Mutational analysis of an antibody Fv designed against a YdhG-like protein

The target was the YdhG-like domain-containing protein of Furfurilactobacillus siliginis.

Target sequence: MKLADVVTTYIESFDEPVRSRLEAVRALVHQLVPDVTEKIGYQMPAFVDQGRNLIYIGGFKDHLGVFPGVVDDQFAEYRTGKGTLQFKNNVPLPMDVIAQVVKAKHSALLKK

Starting Fv, numbered sequentially along each chain: VH: QVQLVESGPEMRKPGESLKISCKTSGYTEEIDRDAWVRQLPGKGLQWMGIIYIDSPNKRYHPSVQGHVTMSTDSSLTTAYLQWSSLKASDTGIYYCAREEMPFDEGKEVISWGQGTLVTVSS VL: DIQLTQSPDSLAVSLGERATINCKSSQSLDEFEGVDFTIAWYQHKSGQPPKLLFFWGSNRESGVSDRFSGSGSGTDFTLTIDNLQAEDVALYYCQHILGFSYNFGQGTKLEIK

The two are predicted to dock like this:
């Protein structure tokens, strides 16, 4: 299987609005981290920067999930558990917040 | 790493129902997965099924499909394995396991319960 | 369904020597490029839950001796235990994980000769 084919297949398995939301986040990650690669991990898309996991994204019944791991308290509004961010399907997708998460994760990886 | 605590040993007769539980002490992430693994007398470890937390999706090993049911509670802290009608051949040790997503630069984490002895005999 | 076959079913090895356990997958894991799909190795002692040793292609778990190592690719995977200690007497299993299968191998019993 080709890398891009498996992530596209995952996204296309969803109905709207989740399909378009997943693709929008996918595009944003590539815009912000141009060298990022894609895989399926935990049966959802994962974005990998220089061999290290950047974020995972997934479609769920009533939300889009973003799994960044360590995040600042500034993202607490969307946070559940110890590393999950949830973005409800019935609320506009806050692309600016997601961009901030991606940038924070990318910056943390560069320092290591 | 979370801790998994299974319900205690059970004794039953063939045809009786049973529900055993596996309780986690930590946060549950929606991408975490619960598995049930059994060891029958004189046999090795056998994967029975996997359930995705916060999802209706379940996969059962063919050998137990239709015989057992996996579920989770609404708080997602407890996984269950249940039989509507036990057989003597169900006698064995039942383990729950939790596969956790690694966060940041962490490693894949798999936690195991202590095992539940189920004895089914006349 | 993807099967795992271990060999041997049992072996006896003298203290301080090397034990080698093989695990063969019915399909190559290389065919699943772009998907996390791998082999885990476990030690299982009676009366205890299984203990994860490592995933093929990743670092050993914390608390696992560097005497344990893995090798292999495609369909064939090997667990090696160097400088065998008495505490290593156990059943050992390989398992498919992360991907489409969660099947265990049938297990290998390791004893001191």

All structures and effects on binding were computational predictions, not measurements.

(1) The first variant combined heavy p.Ile31Ser + light p.Val35Ile + light p.Asp36Tyr. Heavy Ile31 had lain against target Met44 and Phe67, and light Val35 against target Val6 and Ile40. Light Asp36 had formed a salt bridge with target Lys39 and a backbone hydrogen bond with Ile40. The prediction was a worse binder, so the starting design remained the incumbent. No reliable pose emerged; losing hydrophobic packing or the salt bridge may have been responsible.

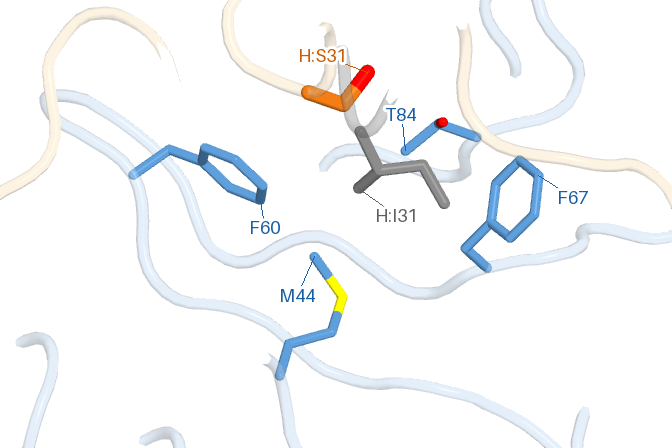
Heavy p.Ile31Ser (old side chain gray, new orange) with target Met44, Phe60 and Phe67 (blue). In every panel, a dashed line is a polar contact in that particular model; the text counts only contacts that most of the models share.

(2) Heavy p.Arg33Phe + heavy p.Phe103Tyr replaced a CDR-H1 arginine touching target Tyr42 and a CDR-H3 ring resting on target Gly69, Lys82 and Gly83. Predicted affinity was reduced. The complex could not be modelled confidently. The added hydroxyl may have fitted poorly, although neither mutation was tested alone.

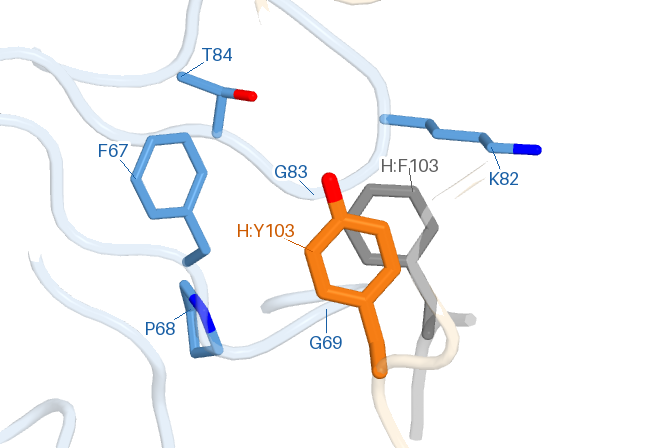
Heavy p.Phe103Tyr with target Gly69, Lys82 and Gly83.

(3) Heavy p.Ile31Val + heavy p.Phe103His + light p.Val35Thr altered side chains near target Phe67, Lys82 and Val6, respectively. This entry was a computed regression from the incumbent. Its contacts were uncertain, but each replacement was smaller or more polar, which plausibly weakened hydrophobic packing.

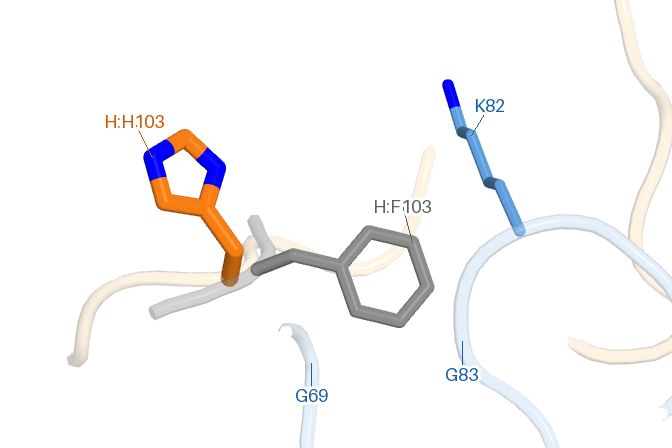
Heavy p.Phe103His, overlaid on the earlier pose, with target Gly69, Lys82 and Gly83.

(4) Heavy p.Met101Leu + heavy p.Glu105Tyr changed CDR-H3, where the methionine had touched target Tyr42 and Tyr56 and the glutamate had no regular partner. The pair was likely a setback for predicted binding. Without a dependable pose, a misfitting leucine could not be distinguished from an intrusive tyrosine.

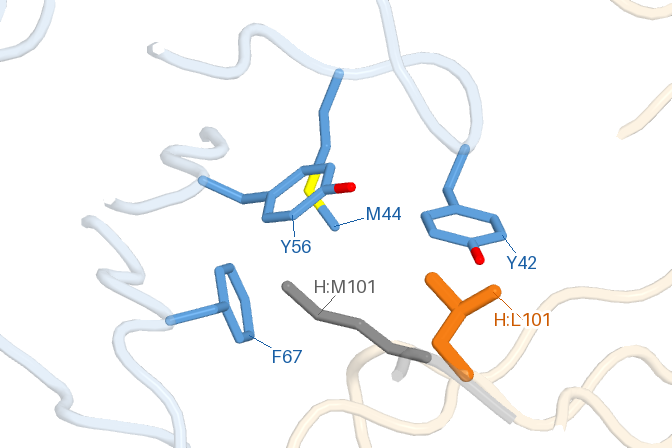
Heavy p.Met101Leu with target Tyr42, Met44 and Tyr56.

(5) The binder was altered by heavy p.Glu30Val + heavy p.Glu100Leu + light p.Gly34Met. Heavy Glu30 had hydrogen-bonded to target His63 and Gln86, heavy Glu100 had grazed target Lys82, and light Gly34 had paired its backbone with target Ile40. The modelled grip was thereby loosened. The new residues could not be placed; valine's inability to make side-chain hydrogen bonds offered one explanation.

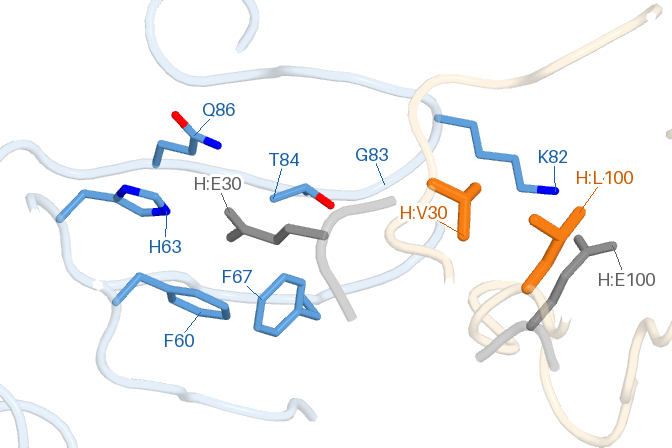
Heavy p.Glu30Val + heavy p.Glu100Leu, overlaid on the earlier pose, with target His63, Lys82 and Gln86.

(6) Heavy p.Asp54Leu + heavy p.Glu100Trp replaced acidic residues that had only brushed target His63 and Lys82, respectively. The result was a worse predicted binder, with no trustworthy pose. Such marginal contacts explained little, though the larger hydrophobic side chains may have been hard to accommodate.

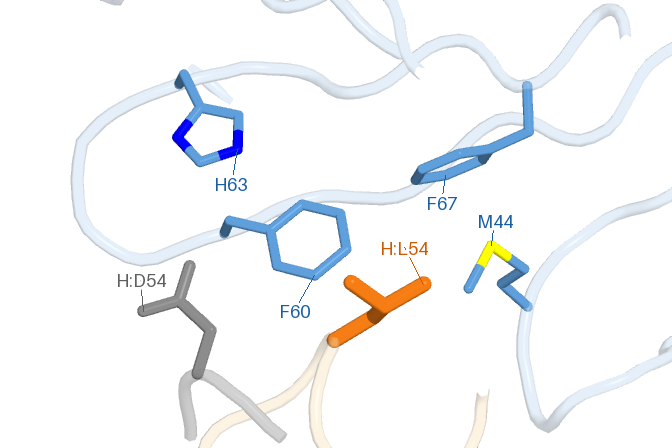
Heavy p.Asp54Leu, overlaid on the earlier pose, with target Phe60, His63 and Phe67.

(7) Heavy p.Ile31Leu + heavy p.Glu105Gln reshaped the residue against target Met44 and Phe67 and neutralized one lacking steady contacts. Expected affinity was reduced, and the binding mode was unresolved. Together with variants 1 and 3, this suggested that isoleucine's shape suited the patch, although other mutations had always accompanied its replacement.

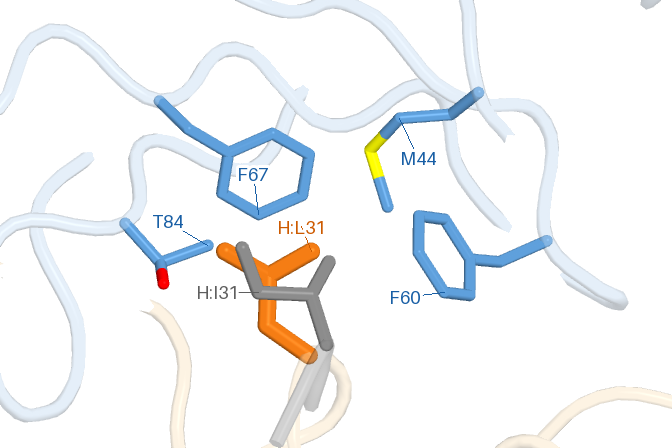
Heavy p.Ile31Leu with target Met44, Phe60 and Phe67.

(8) Heavy p.Glu30Met + heavy p.Arg33Leu + heavy p.Glu100Asn replaced, in order, the hydrogen-bond partner of target His63 and Gln86, a contact of Tyr42 and a loose neighbour of Lys82. The entry was a predicted regression from the incumbent, still the starting design. No convincing complex formed. As in variant 5, removing both carboxylates may have cost polar interactions.

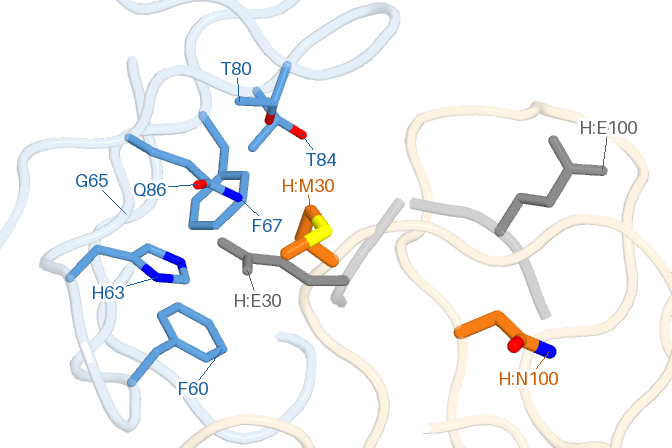
Heavy p.Glu30Met + heavy p.Glu100Asn with target His63, Thr84 and Gln86.

(9) In heavy p.Arg33Phe + light p.Gly34Asn + light p.Gly99Tyr, the old residues had respectively touched target Tyr42, bonded to the Ile40 backbone and grazed Gln43. The set was likely an improvement in predicted binding and became the incumbent. Heavy Phe33 had no stable contact, light Asn34 kept the backbone bond, and light Tyr99 in CDR-L3 lay against target Ile40 and Gln43. Heavy Ile50, Tyr52 and Pro56 gained packing with target Gln43, Met44 and Phe60, respectively. The new tyrosine plausibly filled space that glycine had left empty, but its contribution was not isolated.

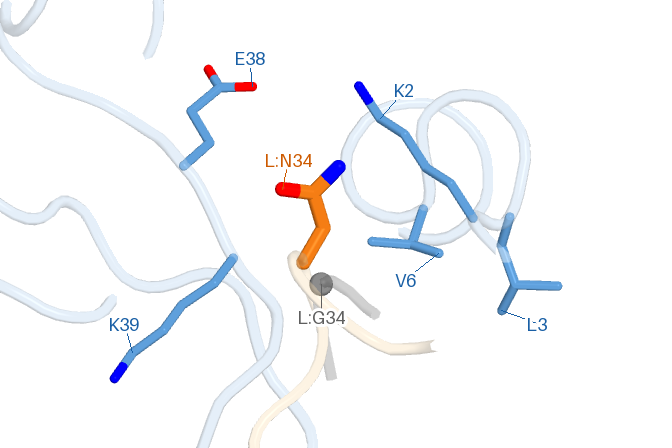
Light p.Gly34Asn with target Leu3, Val6 and Lys39.

(10) The binder was next altered by light p.Asp36Tyr + light p.Tyr99Val, affecting the salt bridge to target Lys39 and the ring against target Ile40 and Gln43. Its predicted grip was greatly loosened. No pose was credible, but tyrosine could not supply the lost charge, and valine probably lacked the ring's reach.

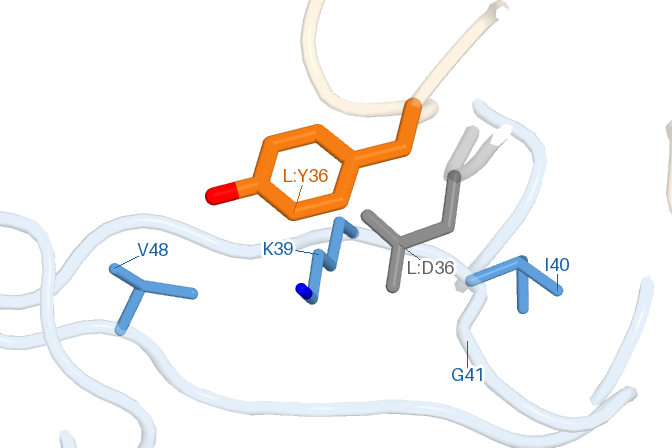
Light p.Asp36Tyr with target Lys39, Ile40 and Gly41.

(11) Heavy p.Asp54Gly + heavy p.Met101Ile replaced a CDR-H2 aspartate, by then close to target Asp62, and the methionine against target Tyr42. This gave a better predicted binder, the new incumbent. Heavy Gly54 made a backbone hydrogen bond with target Lys61, while heavy Ile101 retained the Tyr42 contact. Heavy Ser55, Phe103 and Asp104 gained contacts with target Phe60, Met44 and Asn53, respectively, whereas heavy Glu29 and Glu30 lost hydrogen bonds to target Thr84 and His63. Glycine may have relieved charge repulsion and, unlike leucine in variant 6, let the backbone approach. The isoleucine could also have contributed.

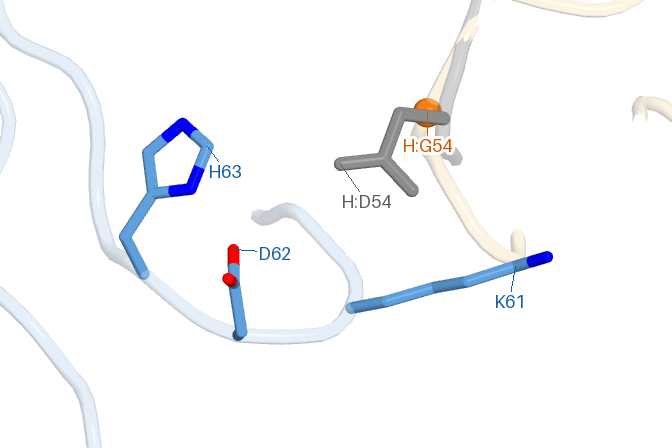
Heavy p.Asp54Gly with target Lys61, Asp62 and His63.

(12) The next variant was heavy p.Phe103Leu + light p.Asp36Gly + light p.Tyr99Leu. Heavy Phe103 had settled among target Tyr42, Met44, Tyr56, Phe67 and Pro68; light Asp36 had paired with target Lys39, and light Tyr99 had covered target Ile40 and Gln43. Computed affinity was sharply reduced. New contacts could not be assigned, but removing the rings and the salt bridge probably weakened both chains' hold.

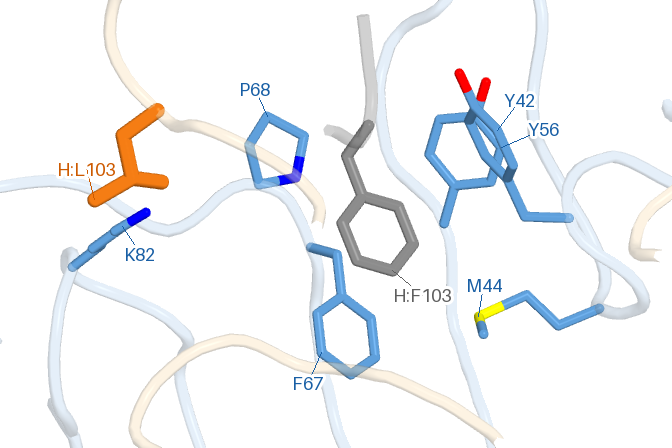
Heavy p.Phe103Leu, overlaid on the earlier pose, with target Tyr42, Tyr56 and Phe67.

(13) Heavy p.Glu29Ala + heavy p.Glu108Thr + light p.Glu33Lys removed glutamates that had respectively skimmed target Gly81 and Lys82, rested on Tyr42 and touched Lys2. The entry showed essentially no predicted change from the incumbent and was not kept. The alanine and lysine found no steady partners, and the threonine only brushed target Tyr42. Heavy Tyr52 lost its hydrogen bonds to the target backbone and its Gln43 packing but gained contact with Phe60. The lost interactions may have been minor, or offset by that gain.

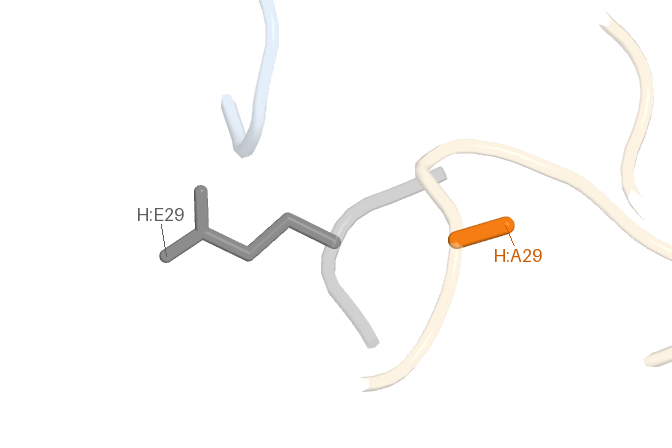
Heavy p.Glu29Ala, with the old binder overlaid on the new pose and no target residue near enough to draw.

(14) Heavy p.Glu30Asn + light p.Val35His + light p.Tyr102Ile changed residues that had respectively hydrogen-bonded to target Thr84, touched Val6, and both packed against and hydrogen-bonded to Gln43. The combination was likely a major setback for modelled binding. Its pose was indeterminate. A bulkier, polar histidine may have suited the hydrophobic surface at target Val6 poorly, although the other mutations could not be excluded.

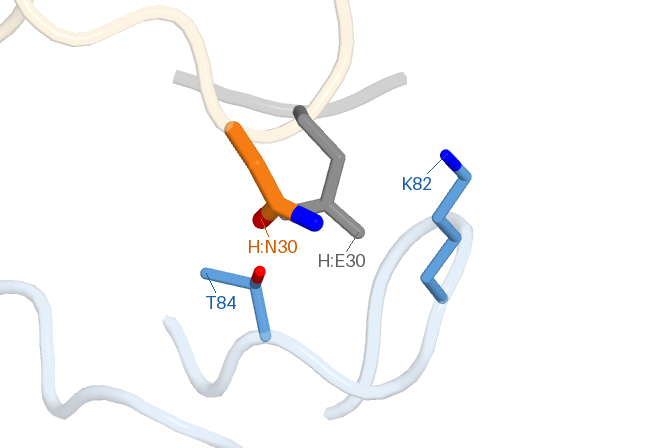
Heavy p.Glu30Asn, overlaid on the earlier pose, with target Lys82 and Thr84.

(15) The binder was altered by heavy p.Glu29Ala + heavy p.Tyr52Val + light p.Tyr102Lys. Heavy Glu29 had skimmed target Gly81 and Lys82. Heavy Tyr52 had lain along target Tyr42, Gln43 and Met44, bonding to the backbone there, and light Tyr102 had engaged target Gln43. The predicted grip was thereby tightened, and the variant became the incumbent. Heavy Ala29 made no lasting contact, heavy Val52 sat against target Gln43 and Phe60, and light Lys102 scarcely reached target Gln43. Light Asn34 and Tyr99 gained packing with target Leu3 and Val6, respectively, while heavy Asp104 left target Tyr56. The compact valine may have let the Fv reseat, but the contacts did not single out a cause.

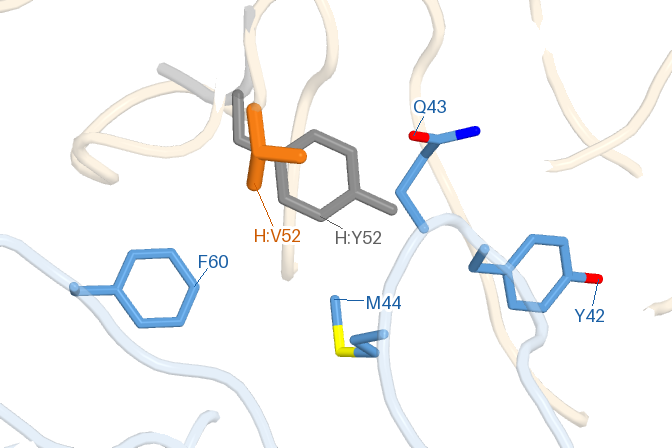
Heavy p.Tyr52Val with target Tyr42, Gln43, Met44 and Phe60.

The best design carried the mutations of variants 9, 11 and 15. It was predicted to bind far better than the starting Fv, with moderate confidence in the interface.

Final sequence: VH: QVQLVESGPEMRKPGESLKISCKTSGYTAEIDFDAWVRQLPGKGLQWMGIIVIGSPNKRYHPSVQGHVTMSTDSSLTTAYLQWSSLKASDTGIYYCAREEIPFDEGKEVISWGQGTLVTVSS VL: DIQLTQSPDSLAVSLGERATINCKSSQSLDEFENVDFTIAWYQHKSGQPPKLLFFWGSNRESGVSDRFSGSGSGTDFTLTIDNLQAEDVALYYCQHILYFSKNFGQGTKLEIK

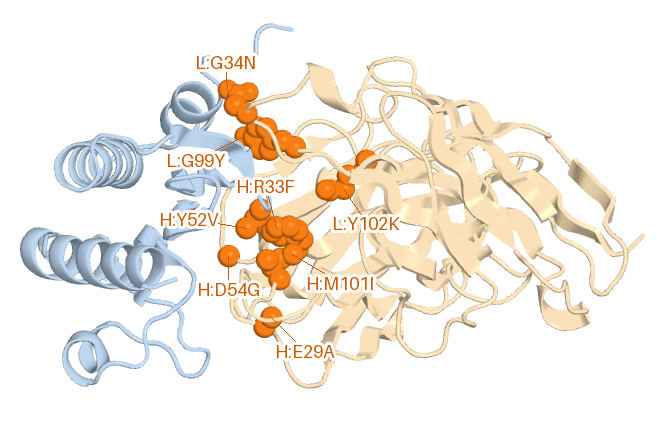
The final complex, with the target pale blue, the binder pale orange and side chains differing from the start as orange spheres.

Overall, the predictions favored hydrophobic coverage of the target's aromatic surface: heavy Ile31 against target Phe60 and Phe67, heavy Phe33 and Ile101 against target Tyr42, and heavy Phe103 among target Tyr42, Tyr56, Phe67 and Pro68. In CDR-H2 they favored compact residues, with heavy Val52 and Pro56 beside target Phe60 and heavy Gly54 bonded to the backbone of target Lys61. On the light chain, they favored backbone pairing of Asn34 and Asp36 with target Ile40, an acidic residue 36 facing target Lys39, a small nonpolar residue 35 against target Leu3 and Val6, and an aromatic residue 99 spanning target Val6, Ile40 and Gln43. They disfavored removing that salt bridge, shrinking the rings at heavy 103 and light 99, placing polar residues at heavy 31 or light 35, and keeping a negative charge beside target Asp62. Because every variant combined mutations, these preferences remained inferences.